Side-chain changes in an antibody Fv against bacteriophage lambda head decoration protein D

The target is bacteriophage lambda head decoration protein D: MTEFLAGSNRMNFPQPPQLFAGSLEVTTNRRQVADNLKFQQYEVIAIVADKIVKFDPEGDDGSEVAAGIIANSVDTTTATGVAGQWSGFYTGGDFNHAALVWPAALTTLAQRRAVFATTATIAISSVL

The starting Fv, numbered sequentially along its heavy (HC) and light (LC) chains, is: VH: QVQLVQSGAEVKKPGASVKVSCKASGYTSTASLDHWVRQAPGQGLEWMGRIRRLYGLIKYAPRLQDRVTMTRDTSTSTVYMELSSLRSEDTAVYYCARTFLILEFYWGQGTTVTVSS VL: DVVMTQSPLSLPVTLGQPASISCKSSQSLLRSHGNTALNWFQQRPGQSPRRLIYWASKRDSGVPDRFSGSGSGTDFTLKISRVEAEDVGVYYCMQSYQYLRTFGQGTRLEIK

Co-folded model of the target and the binder:
Amino acid sequence: MTEFLAGSNRMNFPQPPQLFAGSLEVTTNRRQVADNLKFQQYEVIAIVADKIVKFDPEGDDGSEVAAGIIANSVDTTTATGVAGQWSGFYTGGDFNHAALVWPAALTTLAQRRAVFATTATIAISSVL
Amino acid sequence: QVQLVQSGAEVKKPGASVKVSCKASGYTSTASLDHWVRQAPGQGLEWMGRIRRLYGLIKYAPRLQDRVTMTRDTSTSTVYMELSSLRSEDTAVYYCARTFLILEFYWGQGTTVTVSS
Amino acid sequence: DVVMTQSPLSLPVTLGQPASISCKSSQSLLRSHGNTALNWFQQRPGQSPRRLIYWASKRDSGVPDRFSGSGSGTDFTLKISRVEAEDVGVYYCMQSYQYLRTFGQGTRLEIK
Repeated sequence: MTEFLAGSNRMNFPQPPQLFAGSLEVTTNRRQVADNLKFQQYEVIAIVADKIVKFDPEGDDGSEVAAGIIANSVDTTTATGVAGQWSGFYTGGDFNHAALVWPAALTTLAQRRAVFATTATIAISSVL
Repeated sequence: QVQLVQSGAEVKKPGASVKVSCKASGYTSTASLDHWVRQAPGQGLEWMGRIRRLYGLIKYAPRLQDRVTMTRDTSTSTVYMELSSLRSEDTAVYYCARTFLILEFYWGQGTTVTVSS
Repeated sequence: DVVMTQSPLSLPVTLGQPASISCKSSQSLLRSHGNTALNWFQQRPGQSPRRLIYWASKRDSGVPDRFSGSGSGTDFTLKISRVEAEDVGVYYCMQSYQYLRTFGQGTRLEIK
């Protein structure tokens, strides 16, 4: 949304959190996004049936295991989006947890670190 | 081979509480989803709720949410279901089930709870 | 709540003959990734339930290929191509679309 801000007053516009918390190697991949979904930039995602879906820590169909962090916002809904889109997502790096978009149920750093605890290429940290 | 082992049968009076435990005999992921399902004599299956042990996230069936409490012990891979203010219609076999990534689905042996006045 | 309706509730079958059990849901169980959140369970007399089918049509590990599931949307079927004595029990469909899982009433299969 950077092209949106020309000439505006910067009061009450906080700077976005720093995405990376360290120098761990950044890696990416791409997948098709499932139909009828919306994602925010840097949202934690899962992969089910070879498609990007919402990460659901309460799920039982494969969506309960996070697969990465979507690099851009995506909308595949029929009302405002485009079905069949592909998107990039991070598969490696050291991320500031405050810069990511998490399911509402996961609010603490401890919970968020647990999401990628078995993913050797992704670390979740605080930027102090 | 993984088995879910539940605590033994219980006989309770109306108004009491019961706490049933469920523990895996072998390794299961901490990301597993644990369900409780009950079956009254001669009746079908009724889902009571679930807990995601990894995050401590719980959802209860709305009809039971005022009386059911689910907890976990992360050090022992054990989940608990407590049902309070027991009534005769709570007489049932109580099952735990553990699922992971759609592919894994384990059931406990069941725990008979009898509520008699 | 998603209501799951099974028919028939009682199903006597001759050994070696096919059996068919219907399950209908009060809403679509199709997820955005294309899989359908419908499960079939078998409960033999005196035993815990056992999953037979997930995603409406996928056999669980160790389930004989005489069991098959089909259907989409709201209408689902479990078929047994040739009934064996060990198939006696109660069969349940269950939706896993919503957090609040709901089961069908059960279909009791017996050998006549």

All structures and binding outcomes here are computed rather than measured.

The first mutant combines HC Y55F in CDR-H2 with HC L101M in CDR-H3. The tyrosine rests on target P57, L106, A114 and V115, while the leucine meets target G62 and V65 and hydrogen-bonds through its backbone to E64. The pair is predicted to be harmless but no improvement, and is not kept. Both new residues reproduce the old contacts, so the tyrosine hydroxyl appears dispensable.

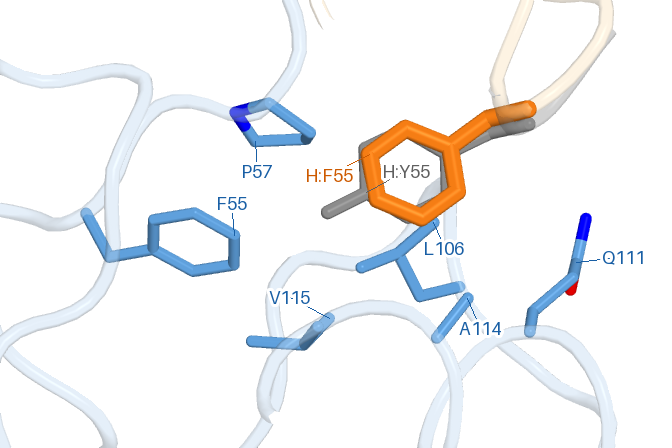
HC Y55F beside target P57, L106, A114 and V115, with the old side chain gray, the new one orange and target residues blue. Throughout, dashed lines are the polar contacts of just the one model drawn; a bond that most other predictions lack is treated as absent in the text.

The second mutant, LC Y99H, replaces a CDR-L3 tyrosine that has no stable contact with the target. It is predicted to strengthen binding and becomes the best design so far. The histidine hydrogen-bonds to target D56 and lies against E58, and HC L33 gains contact with target D60. The smaller ring probably places a hydrogen-bond donor where this acidic loop can use it.

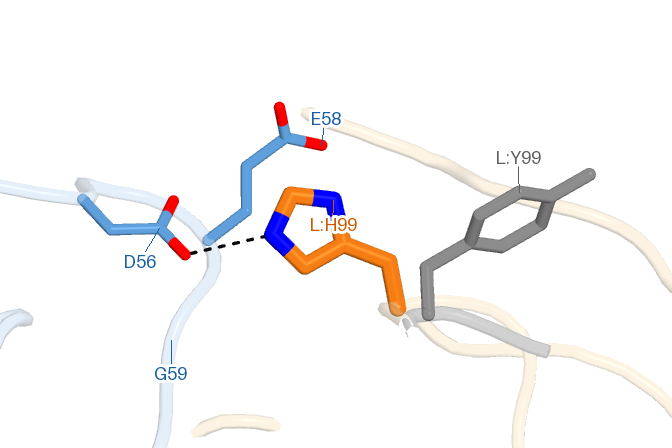
LC Y99H near target D56, E58 and G59.

Next, HC L33N in CDR-H1 is paired with LC W55H in CDR-L2. The leucine touches target D60, and the tryptophan only grazes target D61. Predicted binding is about the same, and neither change is retained. The asparagine hydrogen-bonds to the backbone of target G59, perhaps making up for lost packing, while the histidine finds no lasting partner.

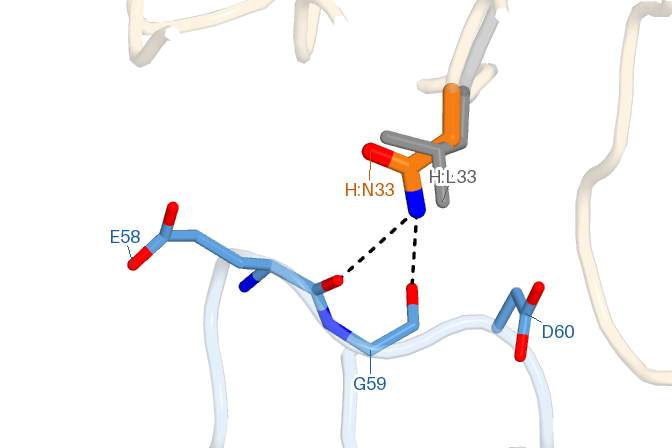
HC L33N beside target E58, G59 and D60.

HC F100V shrinks a CDR-H3 residue that sits against target V65. The change is predicted to be neutral and is set aside. Valine makes no consistent contact, and the neighboring HC L101 and I102 also lose interactions. A new salt bridge between HC K59 and target E58 may compensate.

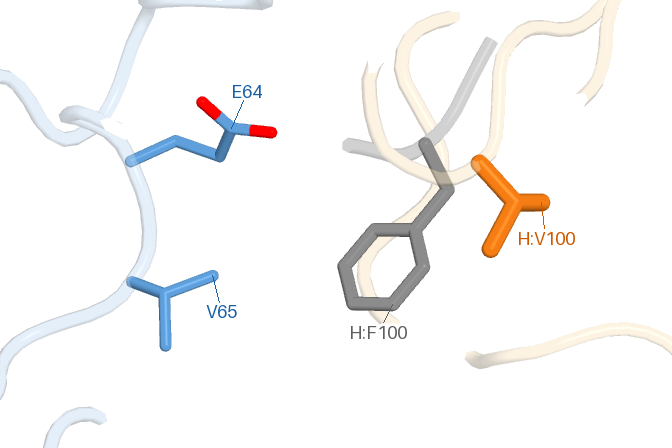
HC F100V with target E64 and V65.

HC F100Y instead adds a hydroxyl to the ring that touches target V65. This mutant is an equivalent predicted binder, so phenylalanine stays. Tyrosine, like valine, has no steady hold on the target, suggesting that this side-chain contact contributes little.

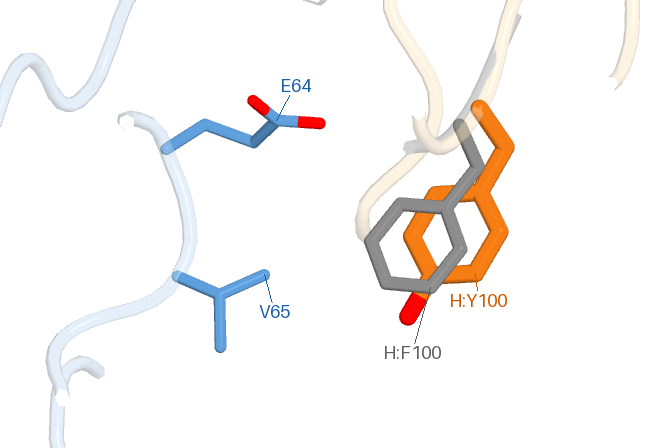
HC F100Y with target E64 and V65.

Another mutant joins HC R52N to the reversion LC H99Y. The CDR-H2 arginine hydrogen-bonds to the backbone of target P57 and G59 and lies along E58 and E64, while the histidine engages target D56 and E58. The result is a much poorer predicted binder and is discarded. Asparagine keeps only the bond to target P57, and tyrosine loses the histidine's contacts. The hold on the acidic loop probably loosens at both sites, although their shares cannot be separated here.

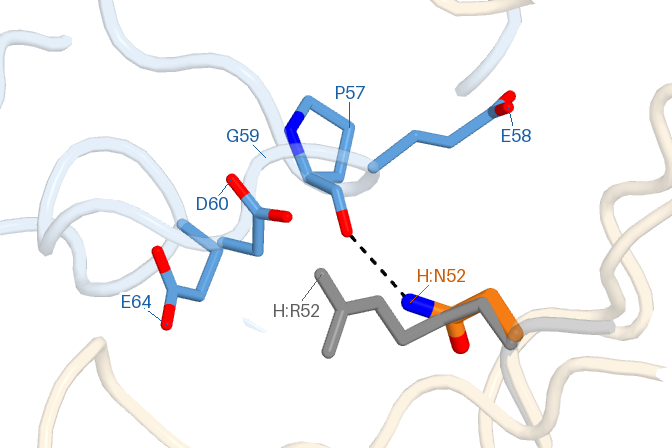
HC R52N among target P57, E58, G59, D60 and E64.

HC L101M is then combined with LC H33Y in CDR-L1. The leucine contacts target E64 and V65, and the histidine rests on target V48 and V53 and hydrogen-bonds to D61. Together the changes are predicted to be helpful, and both enter the best design so far. Methionine adds contact with target G62 and a backbone-to-backbone hydrogen bond with D60. Tyrosine keeps the histidine's interactions and adds packing against target A49 and D61, while HC T99 now bonds to target D60. Fuller coverage of the loop and the nearby nonpolar patch may explain the gain, which belongs to the pair.

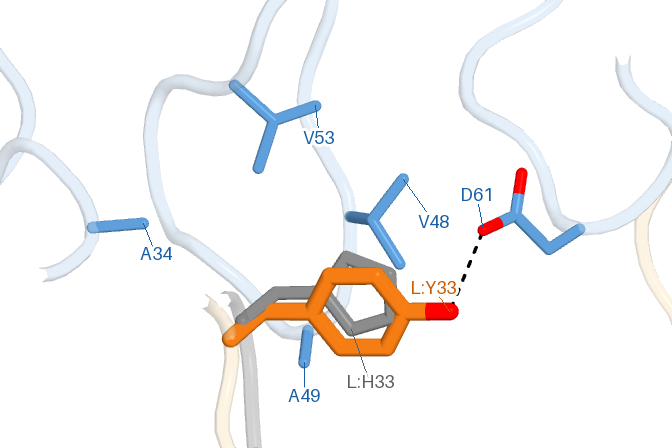
LC H33Y near target V48, A49, V53 and D61.

On this background, HC Y55F is tested alone, at a ring touching target P57, L106 and V115. Predicted binding hardly moves, and tyrosine remains. Phenylalanine holds the same contacts and adds target Q111, consistent with the ring doing the work on this largely hydrophobic surface.

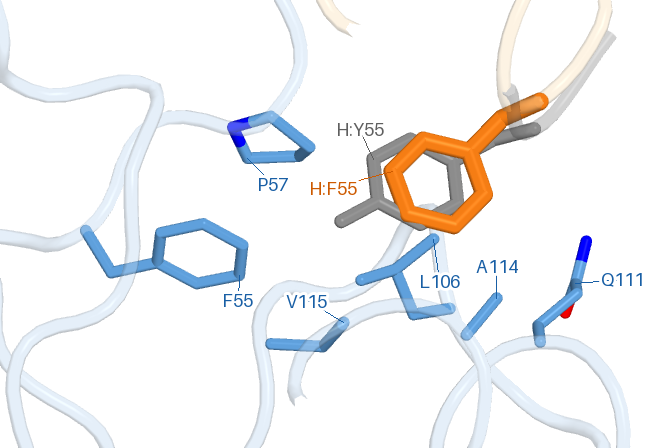
HC Y55F beside target P57, L106, Q111 and V115.

LC H99Y, now by itself, removes the histidine that bonds to target D56 and lies against D56 and E58. The reversion is predicted to weaken binding and is dropped. Tyrosine again fails to engage, and HC L33 and T99 lose their contacts with target D60. The histidine may therefore also help seat the loop against the heavy chain.

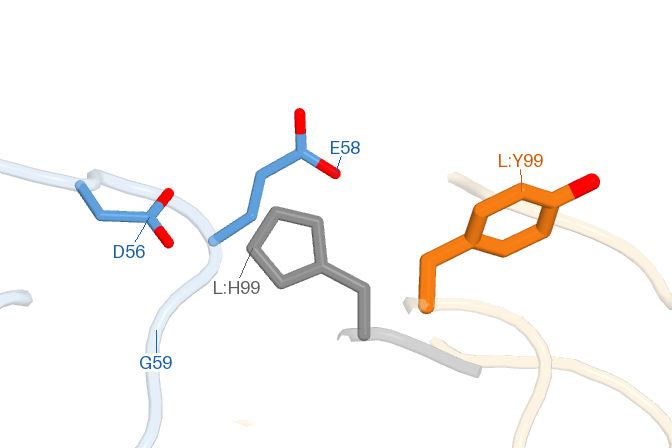
LC H99Y near target D56, E58 and G59.

HC R50E and HC R52Y replace two CDR-H2 arginines. The first forms a salt bridge with target E58, and the second bonds to the backbone of target P57 and G59. The combination is predicted to be very harmful and is rejected. Glutamate barely reaches target E58, although tyrosine packs along the loop and bonds to the backbone of target E58 and G59. Charge is the likely cause, since two positive groups give way to a negative and a neutral one beside several carboxylates, but neither change can be blamed alone.

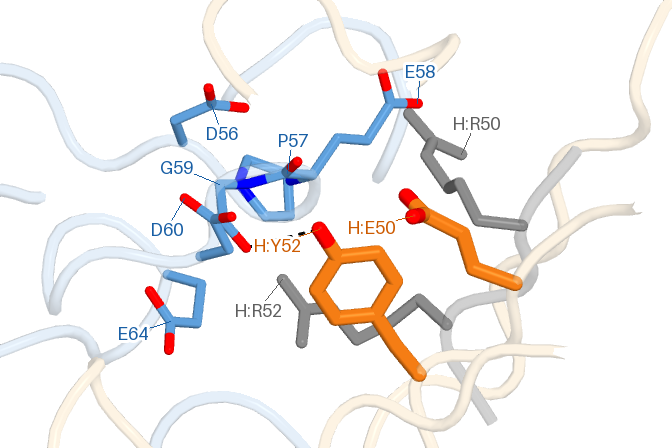
HC R50E and HC R52Y with target D56, P57, E58, G59, D60 and E64.

HC L33T shortens the side chain lying against target D60. Predicted binding falls sharply, so leucine is retained. Threonine makes no stable contact, HC T99 loses target D60, and HC F100 loses target E64. Asparagine was tolerated here in an earlier double mutant, where it reached the target backbone, so the trouble may be threonine's short, branched shape more than its polarity.

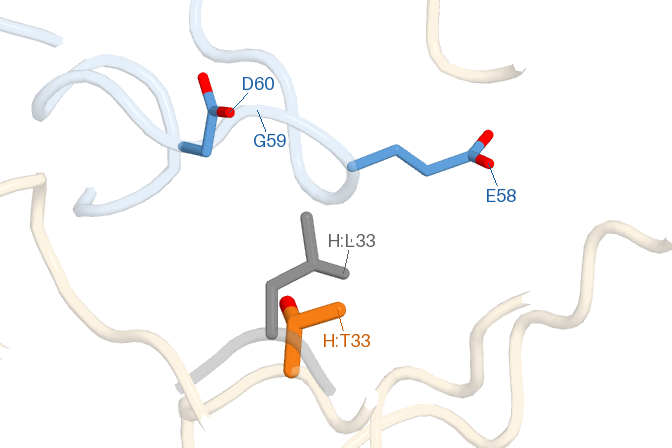
HC L33T beside target E58, G59 and D60.

LC N35K alters a CDR-L1 asparagine that only brushes target A49. This mutant is a better predicted binder and becomes the best design so far. Lysine settles against target A49, probably through its longer aliphatic stem. Its positive charge may also suit the acidic site, though no salt bridge appears.

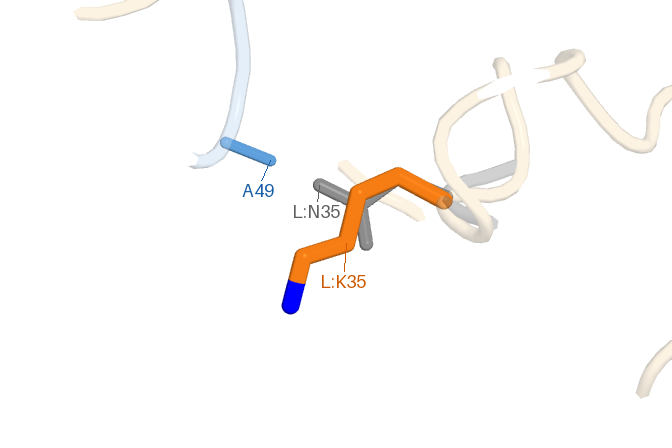
LC N35K next to target A49.

HC Y55F is tried in this setting too, with the tyrosine still on target P57, L106 and V115. The change is predicted to be harmless, without a gain, and is not adopted. Phenylalanine additionally reaches target Q111 and A114, but these contacts seem to add little to what either ring supplies.

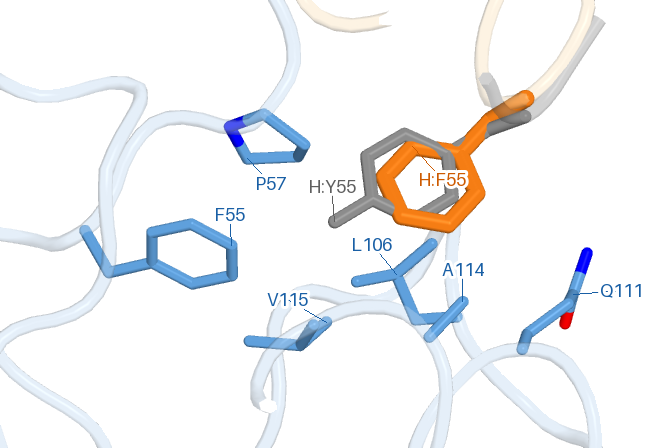
HC Y55F among target P57, L106, Q111, A114 and V115.

HC M101Q puts a polar side chain of similar length where methionine touches target G62 and V65 and bonds through its backbone to D60 and E64. Predicted binding is essentially unchanged, and methionine stays. Glutamine loses only the contact with target G62. The position probably relies more on its backbone than on a particular side chain.

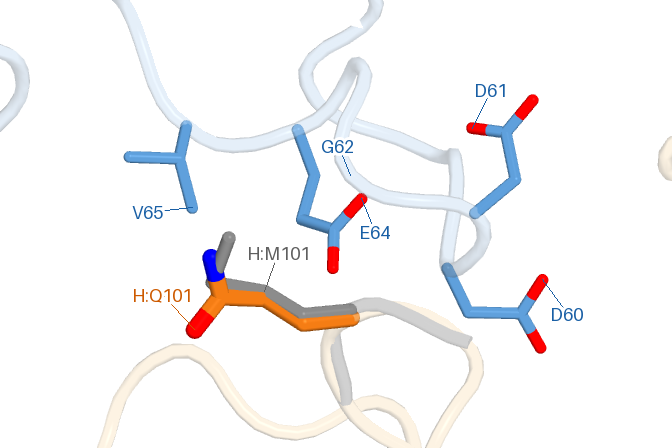
HC M101Q near target D60, G62, E64 and V65.

HC R50K exchanges the arginine salt-bridged to target E58 for another basic residue. The substitution is predicted to be neutral and is not carried forward. Lysine bonds to the backbone of target E58, while HC K59 takes over the salt bridge. Preserving the local positive charge may be enough.

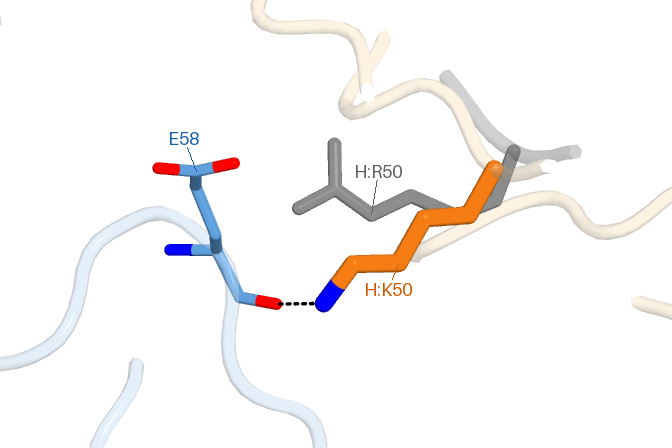
HC R50K next to target E58.

HC L57R places a charge in CDR-H2 where leucine rests on target P57, E58 and A105. It is predicted to weaken binding and is discarded. Arginine gains a salt bridge with target E58 but loses contact with P57. Because HC R50 already pairs with that glutamate, another bridge probably fails to repay the lost nonpolar packing.

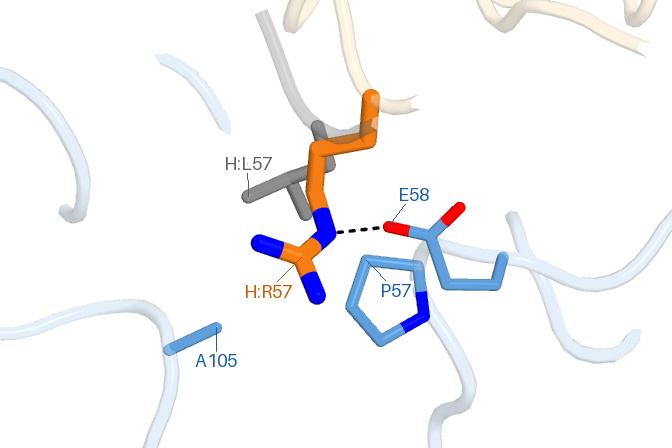
HC L57R beside target P57, E58 and A105.

The best design overall carries HC L101M with LC H33Y, N35K and Y99H. It has a confidently modelled interface and is a far better predicted binder than the starting Fv.

Its sequence is: VH: QVQLVQSGAEVKKPGASVKVSCKASGYTSTASLDHWVRQAPGQGLEWMGRIRRLYGLIKYAPRLQDRVTMTRDTSTSTVYMELSSLRSEDTAVYYCARTFMILEFYWGQGTTVTVSS VL: DVVMTQSPLSLPVTLGQPASISCKSSQSLLRSYGKTALNWFQQRPGQSPRRLIYWASKRDSGVPDRFSGSGSGTDFTLKISRVEAEDVGVYYCMQSYQHLRTFGQGTRLEIK

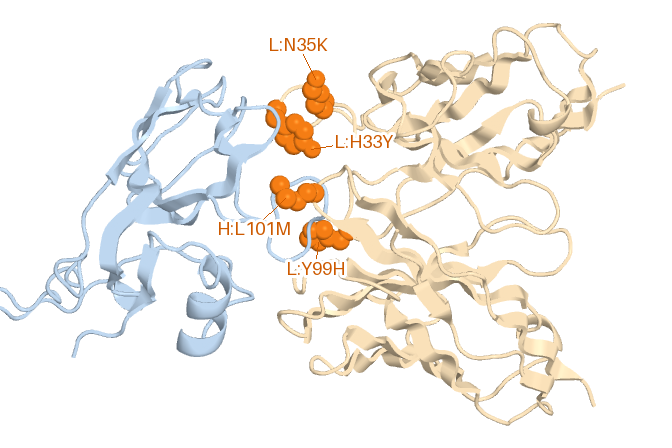
The final complex, with the target pale blue, the binder pale orange and side chains that differ from the start as orange spheres.

The predictions favor a binder that surrounds the target's acidic loop, D56 to E64, with positive charges and hydrogen-bond donors. These include arginine or lysine at HC 50 for target E58, arginine at HC 52 for the loop backbone, and histidine at LC 99 for target D56. Target D60 is held by HC L33 and T99, the backbones of HC 101 and 102, and a salt bridge from LC R101, although HC 99, HC 102 and LC 101 were never varied.

On either side of the loop, the predictions favor nonpolar packing: an aromatic ring at HC 55 against target P57, L106 and V115, leucine at HC 57 against target P57, and lysine's long stem at LC 35 against target A49. Tyrosine at LC 33, favored together with HC M101, covers target V48, A49 and V53. HC 100 and 101 tolerate several side chains. The predicted liabilities are threonine at HC 33, tyrosine at LC 99, combined changes that strip positive charge from CDR-H2, and trading the packing at HC 57 for an extra salt bridge.